# Swapping side chains on a minibinder for a HEPN domain-containing protein

The surface covered by this minibinder was mostly helical, with aromatic and aliphatic side chains bordered by loops carrying charged residues. It belonged to a HEPN domain-containing protein from unclassified Candidatus Hadarchaeia. All structures and binding outcomes here were computed, and none was measured in an experiment.

Target sequence: MTYLDHLEQAKFWLSAAKYVFGLQVETRNKYTVASALAIHAAIKANDSLTTRFLGRVARRHEDAPALFLELVRRNYLPSEEARHRDTLAEAIREKSAADYHAEFFSKQDAEDLIRKAEKFVEMTEKHQKPSR

Starting binder sequence: MSESERRERRAERLIDLLWEVLKLARRRARRNGSDDNDPLMDEIMEIVAEGENGKANDEFLERRLERIVRAAEEEE

Computed backbone of the complex, before any changes:
Amino acid sequence: MTYLDHLEQAKFWLSAAKYVFGLQVETRNKYTVASALAIHAAIKANDSLTTRFLGRVARRHEDAPALFLELVRRNYLPSEEARHRDTLAEAIREKSAADYHAEFFSKQDAEDLIRKAEKFVEMTEKHQKPSR
Amino acid sequence: MSESERRERRAERLIDLLWEVLKLARRRARRNGSDDNDPLMDEIMEIVAEGENGKANDEFLERRLERIVRAAEEEE
Repeated sequence: MTYLDHLEQAKFWLSAAKYVFGLQVETRNKYTVASALAIHAAIKANDSLTTRFLGRVARRHEDAPALFLELVRRNYLPSEEARHRDTLAEAIREKSAADYHAEFFSKQDAEDLIRKAEKFVEMTEKHQKPSR
Repeated sequence: MSESERRERRAERLIDLLWEVLKLARRRARRNGSDDNDPLMDEIMEIVAEGENGKANDEFLERRLERIVRAAEEEE
């Protein structure tokens, strides 16, 4: 899978999260599902970066933040992007907790995660544009 | 029960089934030692896309998700 394929999937998962979040039904799993989709979008965006610059993806989602930090450490990304590592790590930690606890995510949690995932995808896209 | 109430109940069920399939995909990925390239995630993408585009009715999507859950239960 190419780094562009990973980015395309990231955009799809972000769109899917927004779709579920906007459904006109109130069930407690709605926001947990939307959150899970948003977190997956961020992970796939990270896979786009690590595929392009490191030639691999994290084997487990828990390993993704370490690979992201390696991008910054090796100067493939500018140092100001390092803050996105903590965003990714926090989101993955929250998802792992939710795997054992239904109805973990509130509407506000899902909204925040979608916004964070959106910013991560935007950051990824910025650094995947061809140099002219 | 009104048609609007029926639609809402089906949407609730679809979301609940989607959550179960997402948890299933996670468990399969952990069993296989890799979160990458899970075929269930591809199937989830198709189901969400069909729902988003209005290409399939809720009963069809529900049956697809139920079949996935049932197959996983037989595997466990």

The 76-residue binder met the target with two helices and the loop between them. Each variant was made from the running best, initially the starting design, and compared with it. Target residues are always labelled as such; all others are the binder's.

## Asp36 to Tyr and Glu52 to Ser

In this variant, predicted recognition of the target was poorer than in the running best. Asp36, in the loop, had sat near the like charge of target Asp47; tyrosine removed that pairing and lay against target residues including Ile43, Val57 and His61. On the second helix, Ser52 lost glutamate's hydrogen bond to target Ser15. Either that loss or the added bulk could have been responsible.

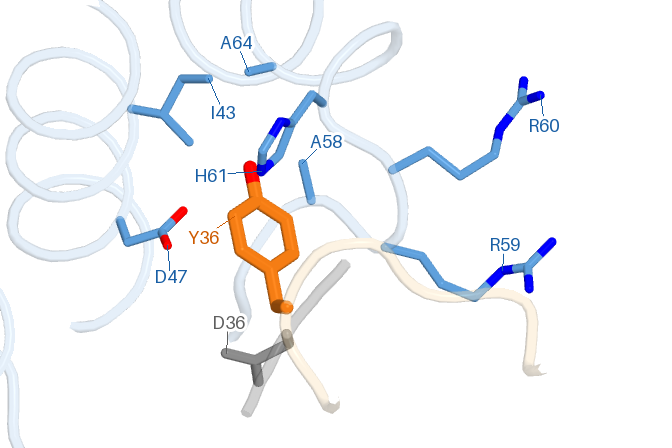
Asp36 to Tyr near target Ile43, Asp47 and His61, with the old side chain gray, the new one orange and target residues blue. Throughout, dashed lines are the polar contacts of just the one model drawn; some don't hold up in repeat predictions, and the text doesn't count them.

## Arg26 to Pro and Gly33 to Gln

Of the two, the running best and this variant, the running best was predicted to bind far better. Arg26 had formed salt bridges with target Glu62 and Asp99, and the Gly33 backbone had hydrogen-bonded to target Arg59. The variant could not be placed reliably. Proline removed the charge and may have distorted the first helix, while glutamine may have restricted the loop.

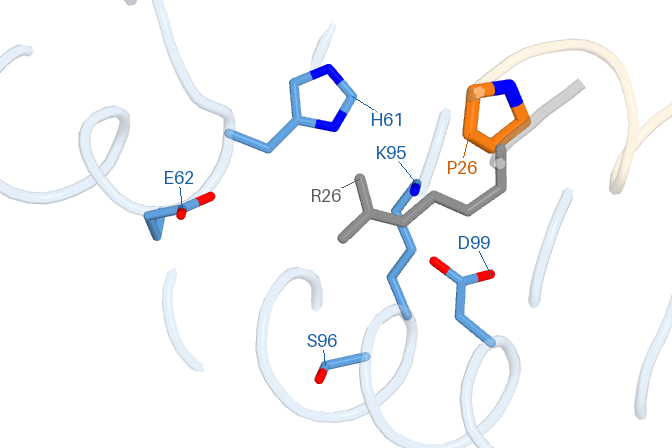
Arg26 to Pro, with target Glu62, Lys95 and Asp99.

## Glu12 to Ile and Ile15 to Lys

These swaps were predicted to render the binder far less potent at binding. Glu12 had rested on target Thr27, and Ile15 had nestled among target Leu23, Thr27, Asn29, Lys30 and Val33. No dependable binding arrangement emerged, plausibly because lysine brought a charge into a partly nonpolar site beside another lysine.

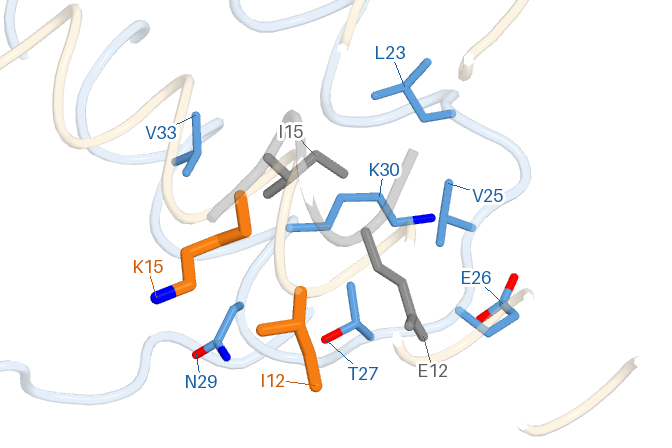
Ile15 to Lys and Glu12 to Ile, with target Leu23, Thr27, Lys30 and Val33.

## Ile15 to Val and Asp36 to Ala

This pair was flagged for a large predicted affinity gain. Valine kept isoleucine's partners except target Leu23. Ala36 only grazed the target, but it removed the acid near target Asp47, probably relieving repulsion. Glu12 also gained a hydrogen bond to the backbone of target Glu26, and Asp16 gained one to target Thr27. Neither swap was tested alone, and both were carried forward.

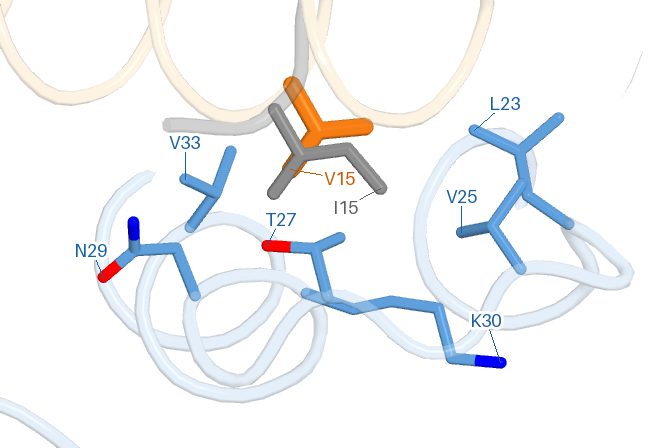
Ile15 to Val, with target Leu23, Thr27, Asn29, Lys30 and Val33.

## Ile44 to Phe and Ala49 to Trp

When it came to these second-helix swaps, modelled binding got worse. Phe44 retained contact with target Trp13 and reached target Leu37, while Trp49 met target Phe12 as alanine had. Val15, however, lost target Val33, suggesting that the larger rings disturbed the seating of the other helix.

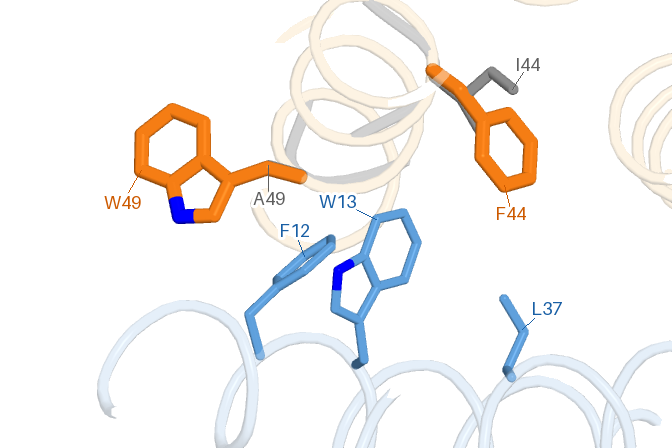
Ile44 to Phe and Ala49 to Trp, with target Phe12, Trp13 and Leu37.

## Ser34 to Asp and Met45 to Ala

Predicted recognition was poorer in this variant than in the running best. Residue 34 only brushed target Arg59 before and after. Met45 had lain against target Gln9, Phe12 and Trp13, and alanine kept only the aromatic partners. A methyl group probably covered this patch less fully than methionine's long, flexible chain.

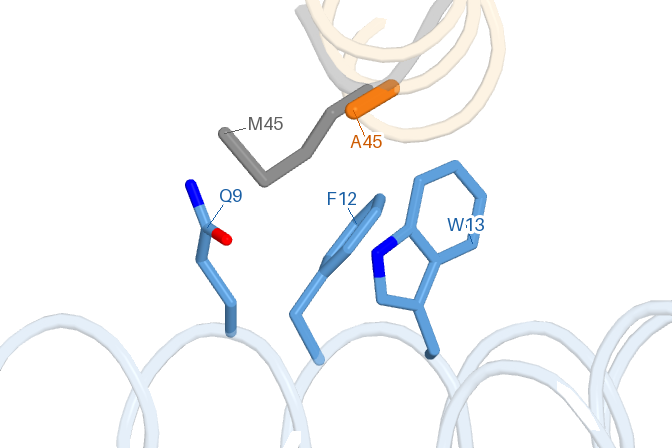
Met45 to Ala, with target Gln9, Phe12 and Trp13.

## Met45 to Ala and Val48 to Tyr

Between this variant and the running best, the better predicted binder was the running best. Here Ala45 kept methionine's partners, and Tyr48 touched target Phe12 as valine had, so the local contacts did not explain the result. Farther away, Glu12 and Asp16 lost hydrogen bonds to target Glu26 and Asn29, although Ala36 gained one to target Arg59.

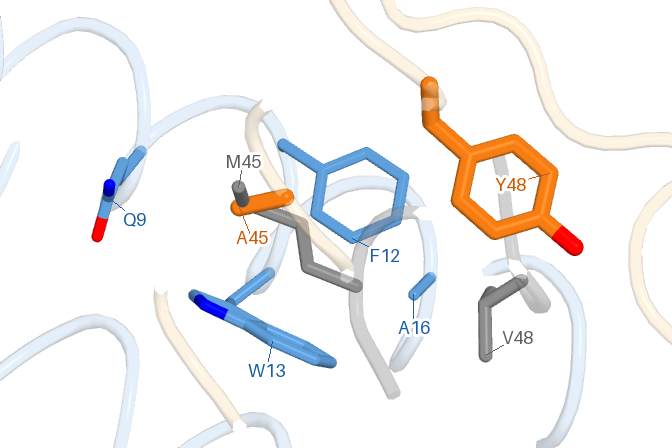
Met45 to Ala and Val48 to Tyr, with target Gln9, Phe12, Trp13 and Ala16.

## Gly33 to Asp and Ile44 to Trp

This pair was expected to make the binder far less potent. Asp33 lost glycine's backbone hydrogen bond to target Arg59. Ile44 had leaned on target Trp13, whereas tryptophan found no lasting partner. The loop may have needed glycine's backbone freedom, or the large ring may not have fitted.

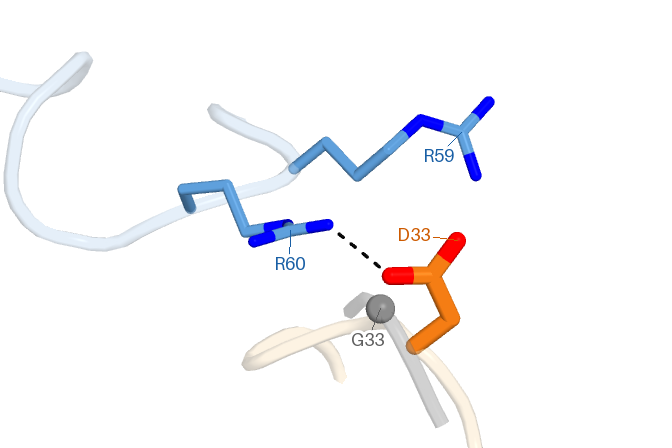
Gly33 to Asp, with target Arg59 and Arg60.

## Glu8 to His and Leu18 to Lys

The flag on these swaps was a large predicted affinity loss. Glu8 had merely skimmed target Gln24, Val25 and Glu26, while Leu18 had sat against target Val33. The variant had no trustworthy placement. Burying lysine against a nonpolar side chain seemed the likelier cause, though histidine could have contributed.

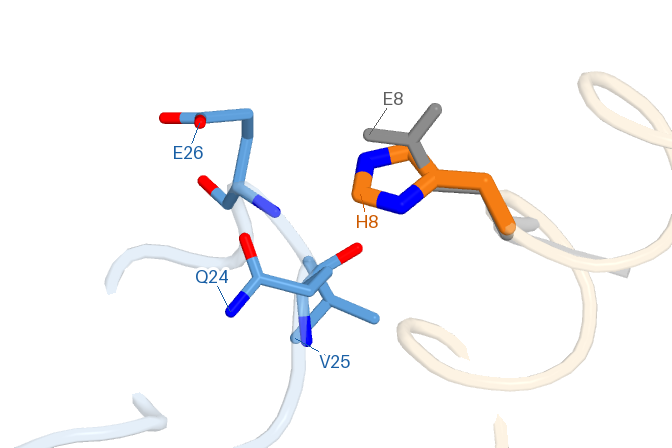
Glu8 to His, with the variant laid onto the earlier design's pose beside target Gln24, Val25 and Glu26.

## Glu12 to Lys and Met41 to Ile

With these swaps, computed binding got much worse. Lys12 still touched target Thr27 but lost target Val25 and the hydrogen bond to the backbone of target Glu26. Met41 had spanned target Trp13 and His40; the shorter, branched isoleucine reached only the tryptophan. Val15 and Leu22 also lost nonpolar contacts, suggesting a wider loosening.

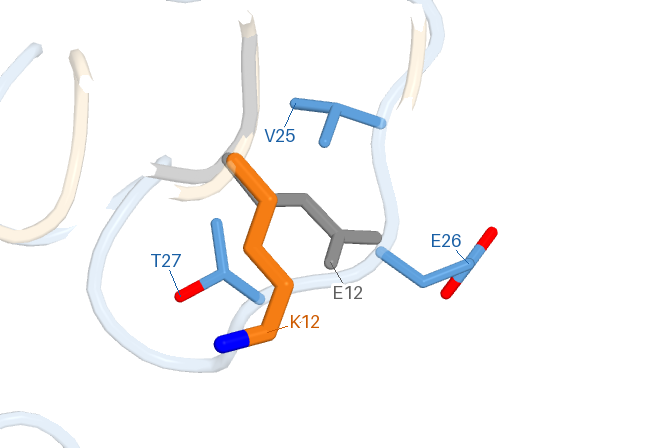
Glu12 to Lys, with target Val25, Glu26 and Thr27.

## Leu22 to Tyr and Arg26 to Asn

In this variant, modelled recognition was far poorer than in the running best. Leu22 had touched target Leu37; tyrosine also reached target Trp13, Ala36 and His40 and hydrogen-bonded to target Lys95 and Asp99. But Asn26 lost arginine's salt bridge to target Asp99, and the binder shifted position. The added contacts apparently could not make up for those changes.

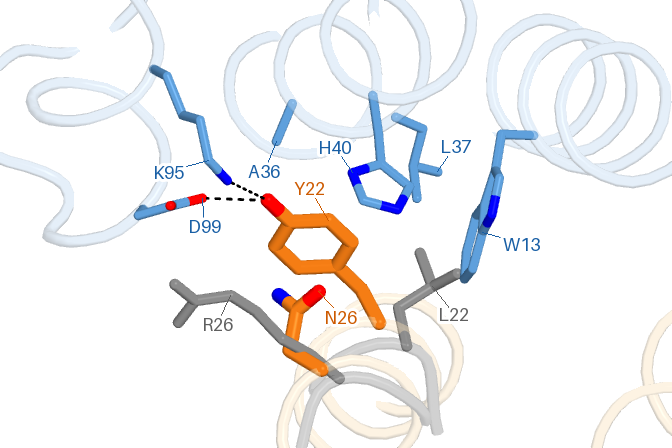
Leu22 to Tyr and Arg26 to Asn, with the old binder laid onto the new pose near target Trp13, His40, Lys95 and Asp99.

## Leu22 to Met and Arg30 to Trp

Of the two designs, the running best was predicted to bind better than this variant. Met22 kept target Leu37 and added target Ala36. Arg30 had hydrogen-bonded to target Tyr100, which tryptophan only grazed. Losing that polar contact may have outweighed the extra packing.

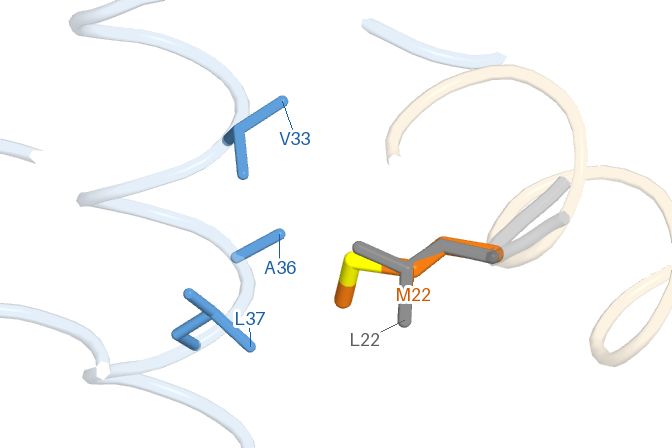
Leu22 to Met, with target Val33, Ala36 and Leu37.

## Trp19 to Ile and Arg26 to Phe

These swaps were predicted to leave the binder far less potent. Trp19 had covered target Asn29, Thr32 and Val33, and Arg26 had paired with target Asp99. No reliable complex emerged. Phenylalanine's inability to form a salt bridge offered one explanation, but the two effects could not be separated.

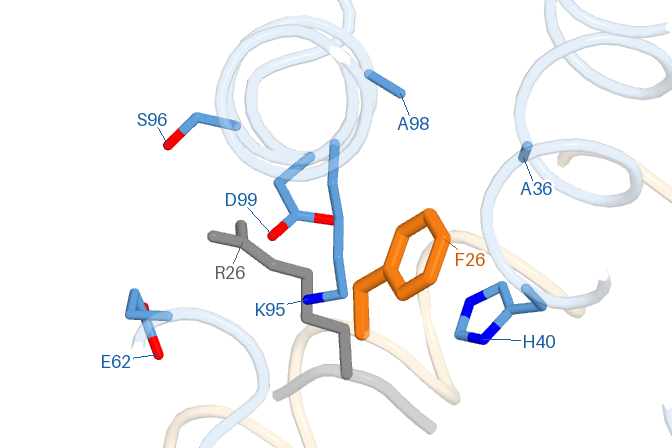
Arg26 to Phe, with target Glu62, Lys95 and Asp99.

## Leu18 to Ile and Trp19 to Ala

This pair drew a flag for a predicted affinity gain. Ile18 preserved the nonpolar contact with target Val33, while Ala19 kept only target Asn29 among tryptophan's partners. Leu22 moved from target Leu37 to target Val33, and Lys23 and Val48 picked up target His101 and Ala16, respectively. Removing the ring may have let the helices settle more comfortably. Both swaps entered the running best.

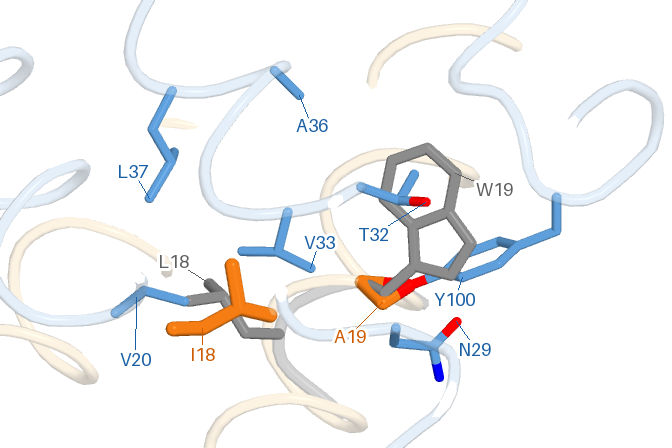
Trp19 to Ala and Leu18 to Ile, with target Asn29, Thr32 and Val33.

## Lys23 to Arg and Ser34 to Asp

As for these swaps, predicted binding got better. Lys23 had rested on target His101, whereas arginine hydrogen-bonded to target Asn29. Asp34 settled against target Arg59, which serine had only brushed, perhaps helped by their opposite charges. Ser34 to Asp had earlier fared worse alongside Met45 to Ala, so its own contribution remained uncertain. Both swaps were carried forward.

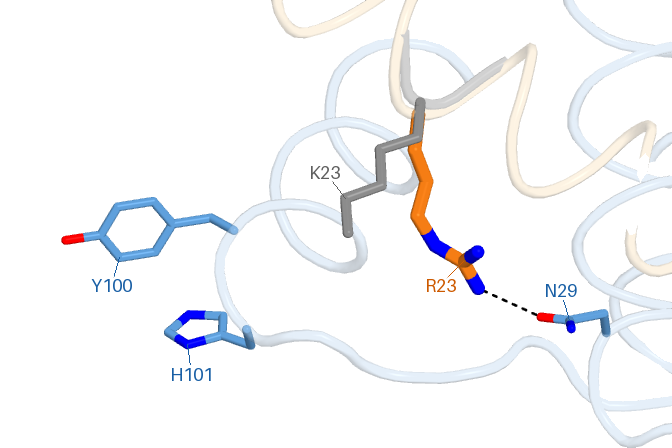
Lys23 to Arg, with target Asn29, Tyr100 and His101.

## Glu8 to Lys and Ala49 to Leu

Computed recognition was far poorer in this variant than in the running best. Neither original residue had engaged the target firmly. Lys8 formed a salt bridge with target Glu26 and touched target Val25, while Leu49 reached target Phe12. These favorable-looking contacts did not explain the loss.

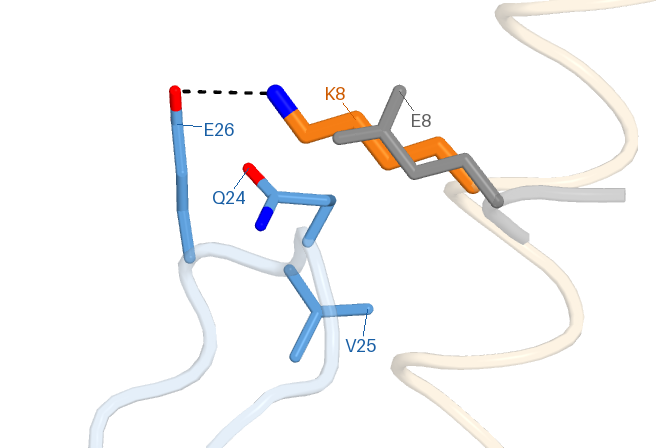
Glu8 to Lys, with target Gln24, Val25 and Glu26.

## Glu12 to Gln and Gly51 to Ala

Between this variant and the running best, neither was clearly the better predicted binder. Gln12 touched target Thr27 where glutamate had touched target Val25. Ala51 traded glycine's backbone hydrogen bond to target Tyr19 for packing against the same residue. The exchanges may have roughly balanced, and the running best stayed unchanged.

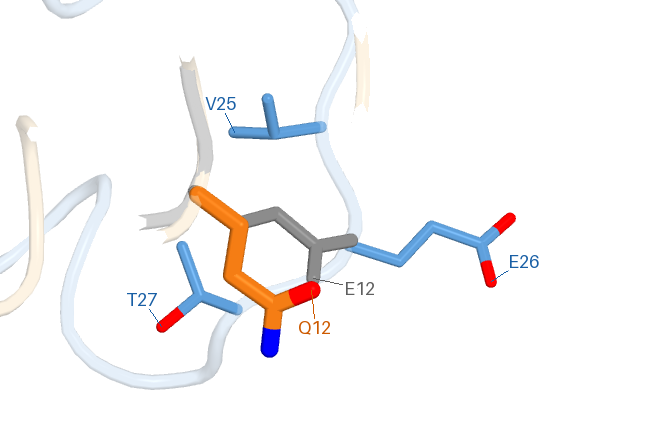
Glu12 to Gln, with target Val25, Glu26 and Thr27.

## Asn37 to Tyr and Met45 to Ala

This pair was expected to render the binder less potent. Asn37 had lacked a steady partner, and tyrosine reached target Met1. Ala45 still met target Phe12 and Trp13, but Asp16, Ala19 and Leu22 lost contacts along the first helix. Every variant containing Ala45 fared worse, suggesting that methionine's bulk mattered, although that swap was never made alone.

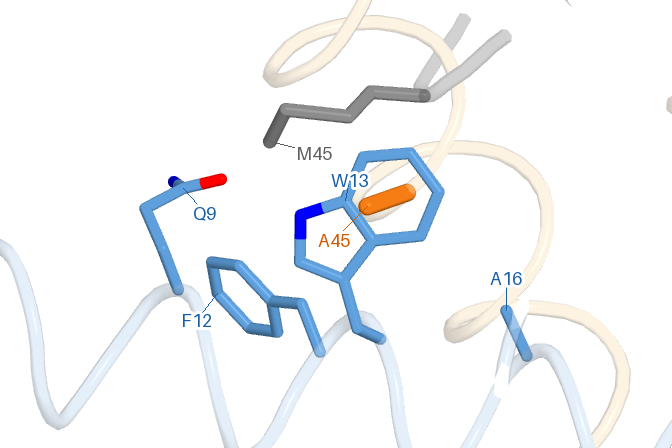
Met45 to Ala, with target Gln9, Phe12, Trp13 and Ala16.

## The final design

The overall best combined Ile15 to Val, Leu18 to Ile, Trp19 to Ala, Lys23 to Arg, Ser34 to Asp and Asp36 to Ala. It was predicted to bind far better than the starting design, with a confidently modelled interface.

Final binder sequence: MSESERRERRAERLVDLIAEVLRLARRRARRNGDDANDPLMDEIMEIVAEGENGKANDEFLERRLERIVRAAEEEE

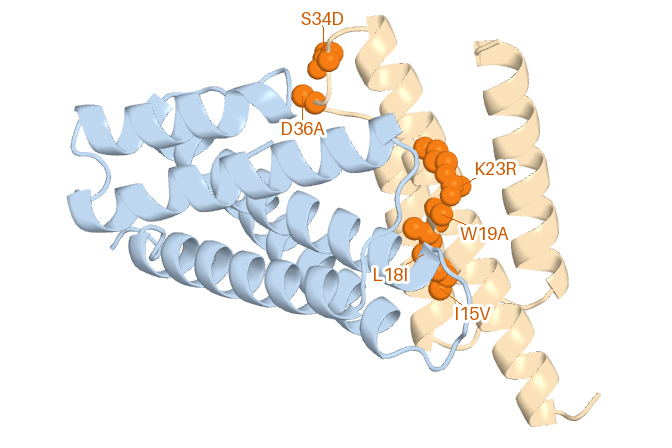
The final complex, with the target pale blue, the binder pale orange and side chains that differ from the start as orange spheres.

## What this target wanted from a binder

Because swaps came in pairs, preferences at single positions remained inferences. On the first helix, the predictions favored modest nonpolar side chains at 15, 18 and 22 around target Val33, with a small residue at 19. Asp16 and Arg23 supplied hydrogen bonds to target Asn29. Arg26 ended up paired with target Glu62, and every variant replacing it fared far worse.

In the loop, the predictions favored Gly33 and a small, neutral residue at 36, with the backbones of Gly33 and Asp35 holding target Arg59 and Asp34 lying against it. On the second helix, they favored aliphatic Met41, Ile44, Met45 and Val48 over the aromatic patch of target Phe12 and Trp13.

The predictions argued against lysine at 15 or 18, aromatic rings at 22, 36, 44, 48 or 49, and shortening either interface methionine. Extra contacts alone were a poor guide to predicted affinity: the favored designs preserved the nonpolar core and polar anchors while shedding bulk and a like-charge pairing.